# Minibinder variants against a cupin barrel protein

The target is Cupin 2 conserved barrel domain-containing protein.

Target sequence: MLRAVTSRIARRVVGARGAASTADASGVWRGYDAVPDTPDGFTARFAVSETNPNGVEVIMEKWRAGAREPAHSHPGDDMTVVVEGSMAVQFFTKSDDGTLVKDGAPLVLKKGDAGHIAGGRIHDAAYLEDCKLVYVHDGRFGFVAEGAA

Starting binder sequence: MSEEELEKRQEEGQKQMFANIDEILAQFEGEDPREVGFIFLAMQIFIGLKIFGGDLEKVKEFFERESHRYAKNSPVFDDFYENVEDLDKFMKN

Folding the sequences together gives this model.
């Protein structure tokens, strides 16, 4: 049952193009705006809880191909589902002198993939194609530039 | 903390997570049912992983139960179920 349900759920997403055509004038992907103090090529629509600050929040994100996020972390856990496009997430650890050291190979996420990032885990991101993402965050969204003490 | 107090905290946290699903989904009323269903699925999977500490059998049972609840009350799931391609990738990570 779960597998049949989830297979049906993913089928319509195949019809979406990964390409640049595609401000959607209606629906979930409408109303995207540049967000202050975020990397170039990022736009978002927020669906947040006004009454449950400890619940989950959803951000619908669009990223242009070639966009990058610098190394950072978030205070809570998050999950990204790639609806369209592809991206790479590089994890890091921080040495005693504050230098970021790559932690394994990049995690490449393509259409239909989901990536979980634990709260506090240091990562950057590169968007290999124009992307549409569903981002689910545990509690209030936060952004921590690396070097936190 | 006693086991009793810990269980109560877990129940309260689950209640808060479930309560905001309806609030979040209401913000997509009238939207493309394919995309709304995908958001709901992503939220349920994430909540299940948080609640059950990665116990996939418990997450599967939770997800099945919650999907039936929403499907009973929304035509969105009929369209959603017909239009997903490869959810095996969605479950990978």
């Amino acid at each position: 049952m779960l597998r049949a349900v989830t297979s049906r759920i993913a089928r319509r997403v195949v019809g979406a193009r990964g390409a640049a055509s595609t401000a959607d004038a209606s629906g979930v992907w409408r109303g995207y705006d540049a967000v202050p103090d975020t990397p170039d090529g990022f736009t978002a629509r927020f669906a947040v809880s006004e009454t449950n600050p400890n619940g989950v929040e959803v951000i619908m994100e669009k990223w242009r191909a070639g966009a990058r996020e610098p190394a950072h972390s978030h205070p809570g856990d998050d999950m990204t589902v790639v609806v369209e496009g592809s991206m790479a997430v590089q994890f890091f650890t921080k040495s005693d002198d504050g230098t970021l050291v790559k932690d394994g190979a990049p995690l490449v996420l393509k259409k239909g993939d989901a990536g979980h990032i634990a709260g506090g885990r240091i990562h950057d991101a590169a968007y290999l194609e124009d992307c549409k993402l569903v981002y689910v965050h545990d509690g209030r969204f936060g952004f921590v530039a690396e070097g936190a003490a | 903390m006693s086991e009793e107090e810990l269980e109560k905290r877990q129940e309260e946290g689950q209640k808060q997570m479930f309560a905001n699903i309806d609030e979040i989904l209401a913000q997509f009323e009238g939207e493309d049912p394919r995309e709304v269903g995908f958001i709901f699925l992503a939220m349920q999977i994430f909540i299940g992983l948080k609640i059950f500490g990665g116990d996939l059998e418990k997450v599967k049972e939770f997800f099945e139960r919650e999907s039936h609840r929403y499907a009973k009350n929304s035509p969105v799931f009929d369209d959603f179920y017909e239009n997903v391609e490869d959810l095996d990738k969605f479950m990978k990570n």

All structures and binding effects described here are computed predictions, not measurements.

## F46->Y and N93->R

Binder F46, in helix 2, rests against target V56, D77 to M79 and V136 to D138. The binder's last residue, N93, grazes target L107 and A114 to H116. Is this variant predicted to retain less affinity than the starting design, the first incumbent?

Result: No, it retains about the same, and the incumbent stays. In a shifted pose, Y46 hydrogen-bonds to target D138 but touches less of the surrounding patch, while R93 reaches target F91 and R121. Gains and losses may cancel.

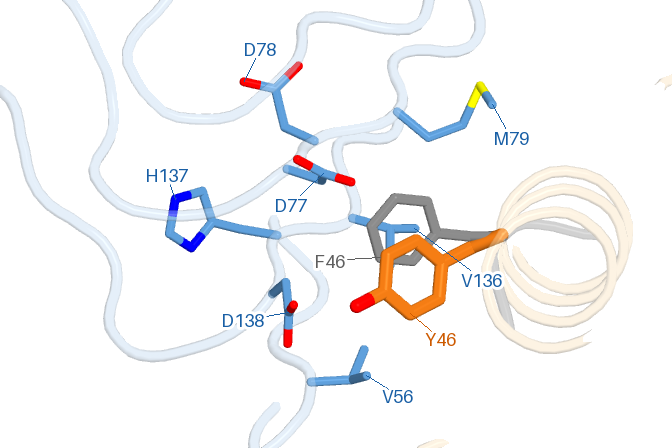
F46->Y, with the old side chain in gray, the new in orange and target residues, including V56, M79 and D138, in blue. Each close-up shows one of several predicted models, with close polar atoms joined by dashes; only those that persist from model to model count as bonds in the text.

## N83->L

Binder N83, in helix 4, has no stable contact with the target. Is a colleague right to expect poorer binding with leucine here?

Result: No, predicted binding is stronger, and this variant becomes the incumbent. L83 makes no lasting contact either, but the pose shifts: binder N20 gains a hydrogen bond to target S49, and binder E31 loses one to the target V28 backbone. Leucine suits a helix better than asparagine does, so it may steady helix 4.

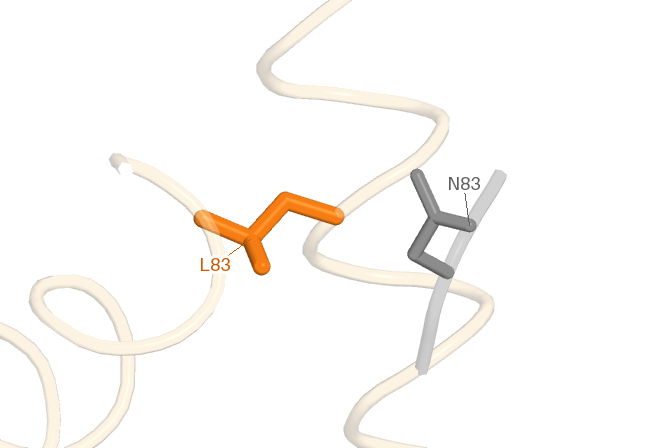
N83->L, with the old binder overlaid on the new pose and no target residue near enough to draw.

## E31->K and E35->D

Binder E31, in a loop, touches target G27 and V28 and forms a salt bridge with target R45. Binder E35, in helix 2, also touches target V28. You need predicted binding at least as good as the incumbent's. Does this variant clear that bar?

Result: No, it falls far short, and it cannot be placed reliably on the target. Lysine probably turns attraction to target R45 into repulsion, and aspartate has less reach than glutamate. Neither effect is isolated.

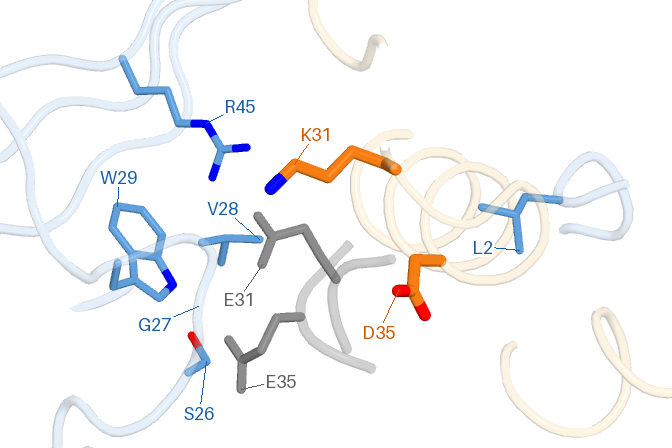
E31->K and E35->D, overlaid on the earlier pose near target G27, V28, W29 and R45.

## F40->L

Binder F40 lies in helix 2 and makes no consistent target contact. Does the leucine variant lose predicted affinity?

Result: Yes, a great deal, and no dependable binding pose emerges. The contacts do not explain this. The aromatic ring may support the binder's own fold in a way the smaller leucine cannot.

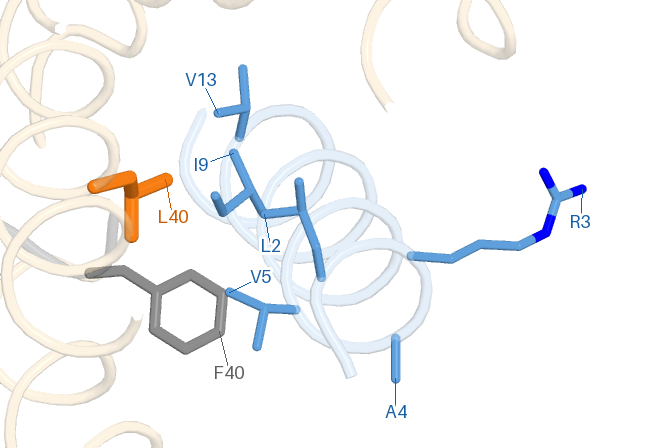
F40->L, with target L2 to V5, I9 and V13.

## Q27->F

Binder Q27, in helix 1, lies against target A47 and hydrogen-bonds to the backbone of target V48. What is the predicted binding verdict on phenylalanine here?

Result: Unfavorable, with much weaker binding expected and the pose left uncertain. A glutamine amide can pair with exposed backbone, whereas a phenyl ring cannot, so the lost hydrogen bond is a likely cause.

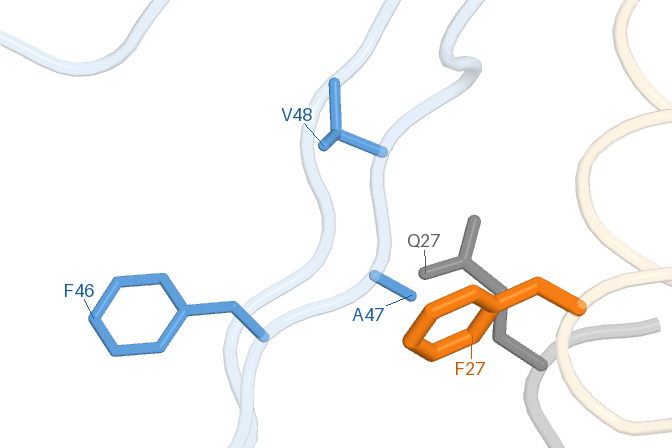
Q27->F, beside target F46, A47 and V48.

## E23->Y and F80->W

Binder E23, in helix 1, hydrogen-bonds to target S49 and T51 and to the backbone of target E50 and T51. Binder F80, in helix 4, has no regular target contact. Does this variant retain less predicted affinity than the incumbent?

Result: Yes, far less, and its placement is unreliable. Tyrosine probably cannot replace a carboxylate that accepts hydrogen bonds along this target loop. The bulkier W80 could also disturb the binder's fold.

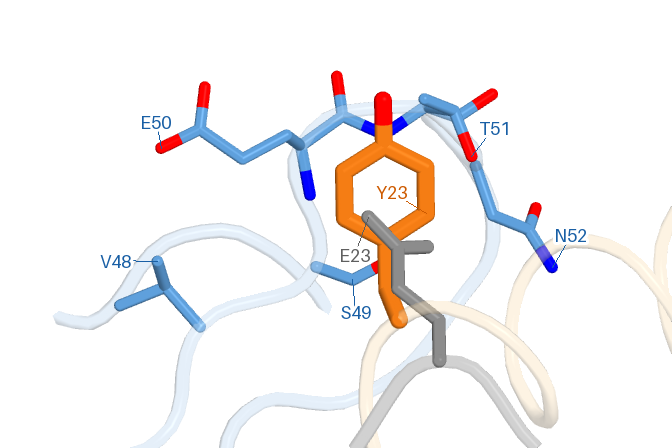
E23->Y, overlaid on the earlier pose beside target V48 to N52.

## Y70->F and V84->F

Neither binder Y70, in a loop, nor binder V84, in helix 4, keeps in contact with the target. A colleague expects this variant to bind more poorly than the incumbent. Does the prediction agree?

Result: Yes, computed binding is weaker. The pose shifts, F70 meets target S7 and binder F28 meets target V28, while F84 finds no steady partner. These added contacts do not explain the loss, though extra bulk at position 84 might strain the binder.

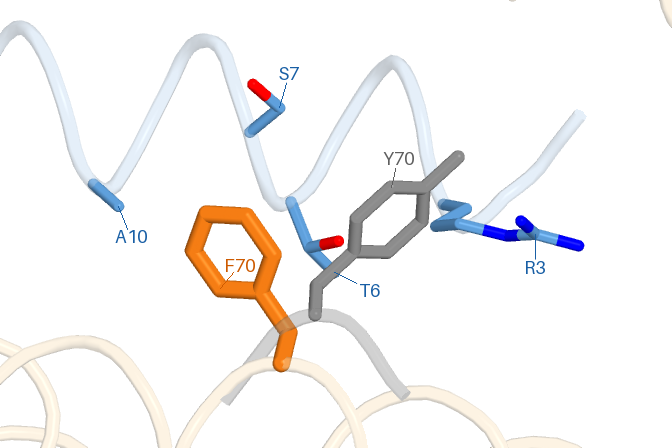
Y70->F near target R3, T6, S7 and A10, with the old binder overlaid on the new pose.

## E64->L

Binder E64, in helix 3, has no persistent target contact. Does the leucine variant meet the bar set by the incumbent's predicted binding?

Result: Yes, it roughly matches it, but the mutation is not carried forward. L64 also lacks a steady contact. As the pose shifts, binder K92 touches target D113 and forms a backbone hydrogen bond with target A114, while binder N20 loses its bond to target S49.

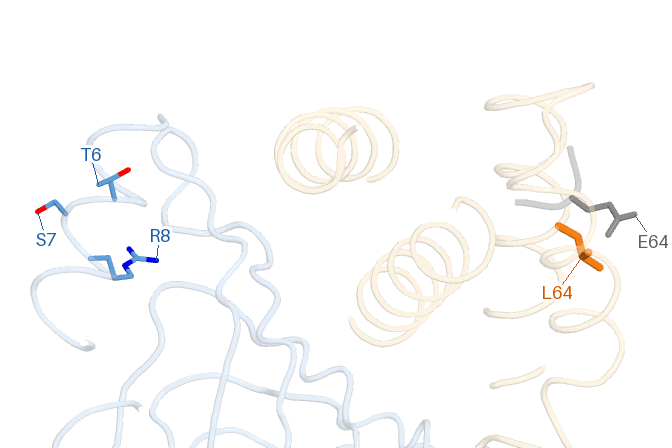
E64->L, with target T6, S7 and R8.

## M43->L

Binder M43, in helix 2, presses against target V58. Is the leucine variant predicted to lose affinity?

Result: Yes, modelled affinity drops. L43 still touches target V58, but the pose moves. Both side chains are hydrophobic, so shape is the likely difference: flexible, unbranched methionine may fit where branched leucine sits awkwardly.

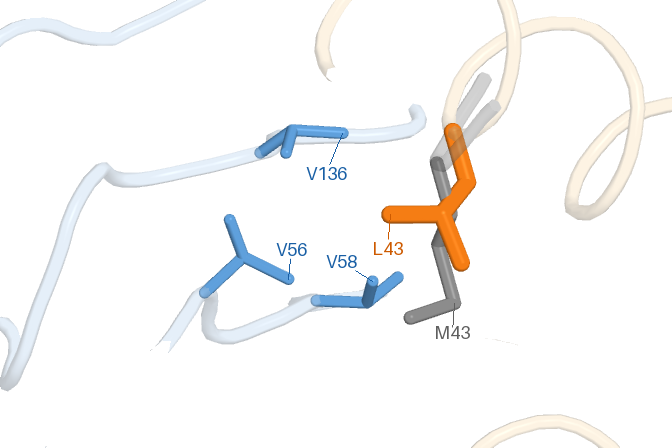
M43->L, with target V56, V58 and V136.

## Q27->L

This mutation returns to binder Q27, which touches target A47 and bonds to the target V48 backbone. What is the computed verdict on leucine?

Result: Unfavorable, with far weaker predicted binding and no trustworthy pose. Leucine is smaller than phenylalanine yet also fares badly. That points to the missing polar amide more than to the size of a ring.

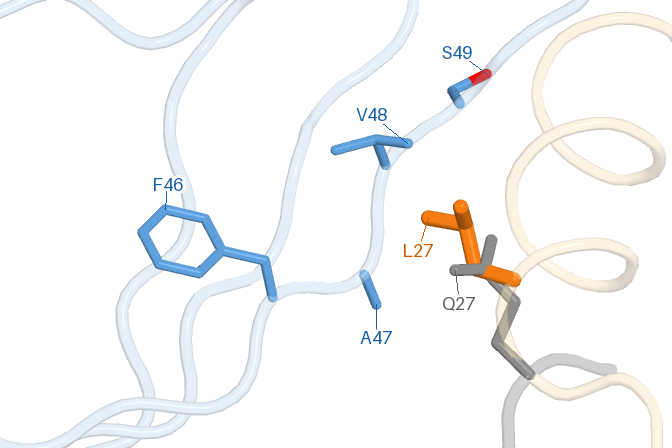
Q27->L, overlaid on the earlier pose beside target F46 to S49.

## E23->Q and I39->M

Binder E23 bonds to the target loop from S49 to T51, and binder I39, in helix 2, sits against target V58 and M60. Is this variant expected to retain less affinity than the incumbent?

Result: Yes, much less, and its position on the target is uncertain. Glutamine keeps glutamate's size but, like tyrosine, lacks its charge, which the loop may favor. Methionine could also fit the hydrophobic patch less well, so the cause remains open.

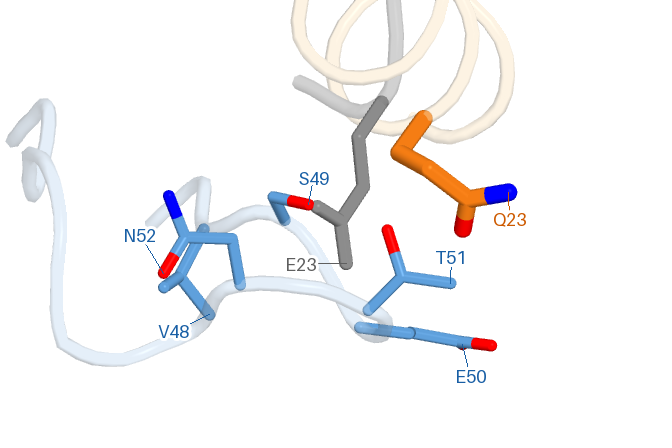
E23->Q, beside target V48 to N52.

## F46->H

Binder F46 covers target V56, M79 and V136 and the neighboring D77, D78 and D138. Is a colleague right to suspect that histidine binds more poorly?

Result: Yes, according to the prediction. H46 hydrogen-bonds to target D138 but loses touch with target V56, D78 and M79. The shifted pose adds contacts from binder E31 and N93, which do not make up the difference. Since the tyrosine variant holds level, this patch seems to prefer a larger, less polar ring than histidine's.

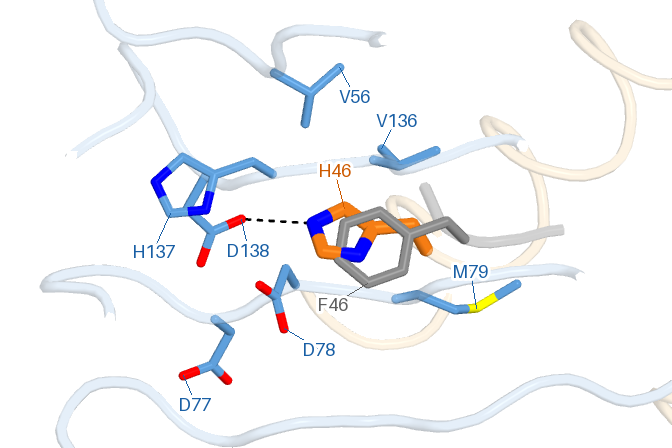
F46->H, with target V56, D77 to M79 and V136 to D138.

## E66->D

Binder E66, in helix 3, has no stable partner on the target. Aspartate keeps its charge on a shorter side chain. Is this variant predicted to be at least as good as the incumbent?

Result: No, it falls short. D66 has no stable partner either, although the pose shifts and binder I39 reaches target V134. The contacts offer no explanation, but aspartate's lower helix propensity might.

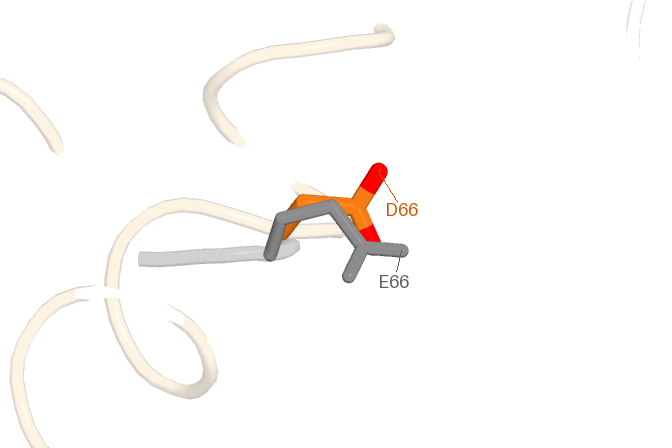
E66->D, with the old binder overlaid on the new pose and no target residue within drawing range.

## D86->S

Binder D86 sits in helix 4 without a sustained target contact. Does the serine variant lose predicted affinity?

Result: No, it gains a great deal and becomes the incumbent, carrying N83->L and D86->S. S86 touches target D113 and hydrogen-bonds to the target A114 backbone. In the shifted pose, binder F46 and L49 reach target H116 and binder L87 meets target G115, while binder N20 loses its bond to target S49. Target D113 probably repels aspartate, whereas small, neutral serine lets helix 4 settle against the strand.

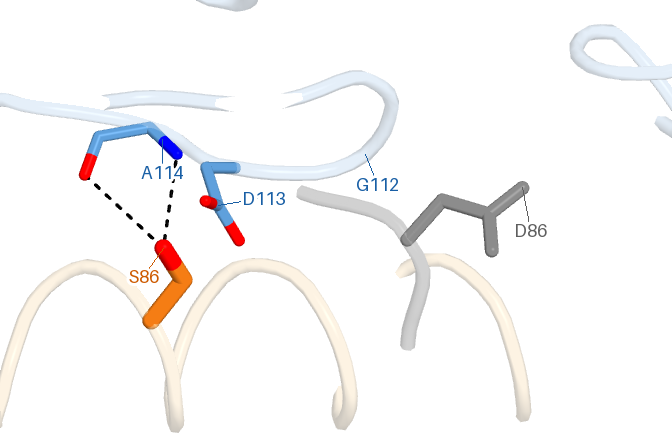
D86->S beside target G112, D113 and A114, with the old binder overlaid on the new pose.

## D22->E

Binder D22, in helix 1, makes no lasting target contact. What is the predicted verdict on lengthening it to glutamate?

Result: Indifferent, with no real change in computed binding, so the incumbent stays. E22 also finds no steady partner, and keeping the same charge outside the contact surface probably disturbs little.

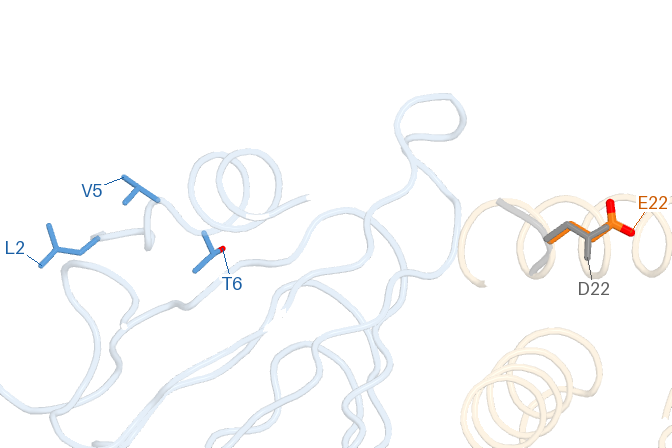
D22->E, with target L2, V5 and T6.

## F38->Y and N73->Y

Binder F38, in helix 2, lies against target V81, V83 and V134. Binder N73, in a loop, has no consistent target contact. Does this variant retain less predicted affinity than the incumbent?

Result: No, it holds more, and both mutations are kept. Y38 touches only target V81, and Y73 has no steady contact. Binder E35 gains target G27 and binder I39 gains target V134, while binder N20 loses target G55 and binder K50 loses its bond to the target N54 backbone. These exchanges do not clearly explain the gain, and neither mutation can be credited alone.

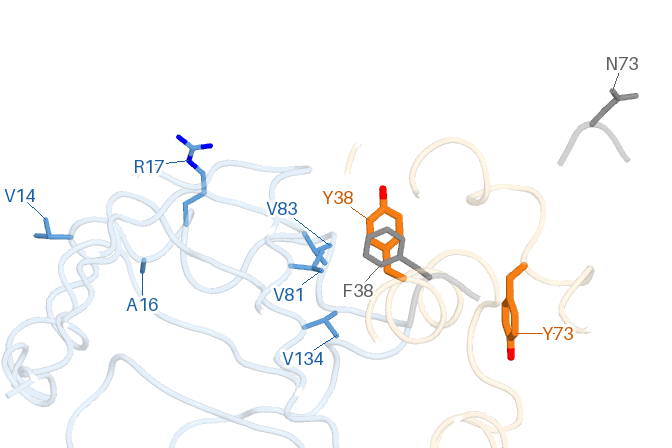
F38->Y and N73->Y, with target V14, A16, R17, V81, V83 and V134.

## The final design

The best design carries F38->Y, N73->Y, N83->L and D86->S. It is predicted to bind far better than the start, and its interface is modelled with confidence.

Final sequence: MSEEELEKRQEEGQKQMFANIDEILAQFEGEDPREVGYIFLAMQIFIGLKIFGGDLEKVKEFFERESHRYAKYSPVFDDFYELVESLDKFMKN

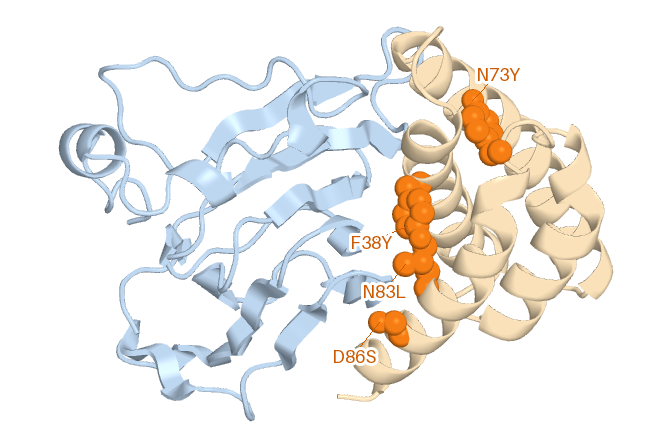
The whole final complex, with the target in pale blue, the binder in pale orange and side chains that differ from the start as orange spheres.

## What this target wants from a binder

The predictions favor a hydrophobic center on binder helix 2: I39 and a flexible M43 against target V58, and a large aromatic ring at position 46 over target V56, M79 and V136. Histidine at 46 and leucine at 43 both fare worse.

Around that center, they favor keeping the binder's polar anchors: the Q27 amide at the target V48 backbone, E23 at the target's S49 to T51 loop, and E31 opposite target R45. The evidence is clearest for Q27, since the glutamates change only alongside other mutations. Binder K50 adds a salt bridge to target D138, though its contribution is untested.

On binder helix 4, they favor leucine at 83, which in the final design touches target V81, and a small, neutral hydrogen-bonding residue at 86 beside target D113. Binder L87 and F90 then lie along the target strand around G115 and H116. Tyrosines at binder positions 38 and 73 are supported only as a pair.

The predictions argue against hydrophobic replacements for binder Q27 and against a negative charge facing target D113. They also disfavor trimming binder F40 to leucine or E66 to aspartate, even though neither residue has a steady target contact.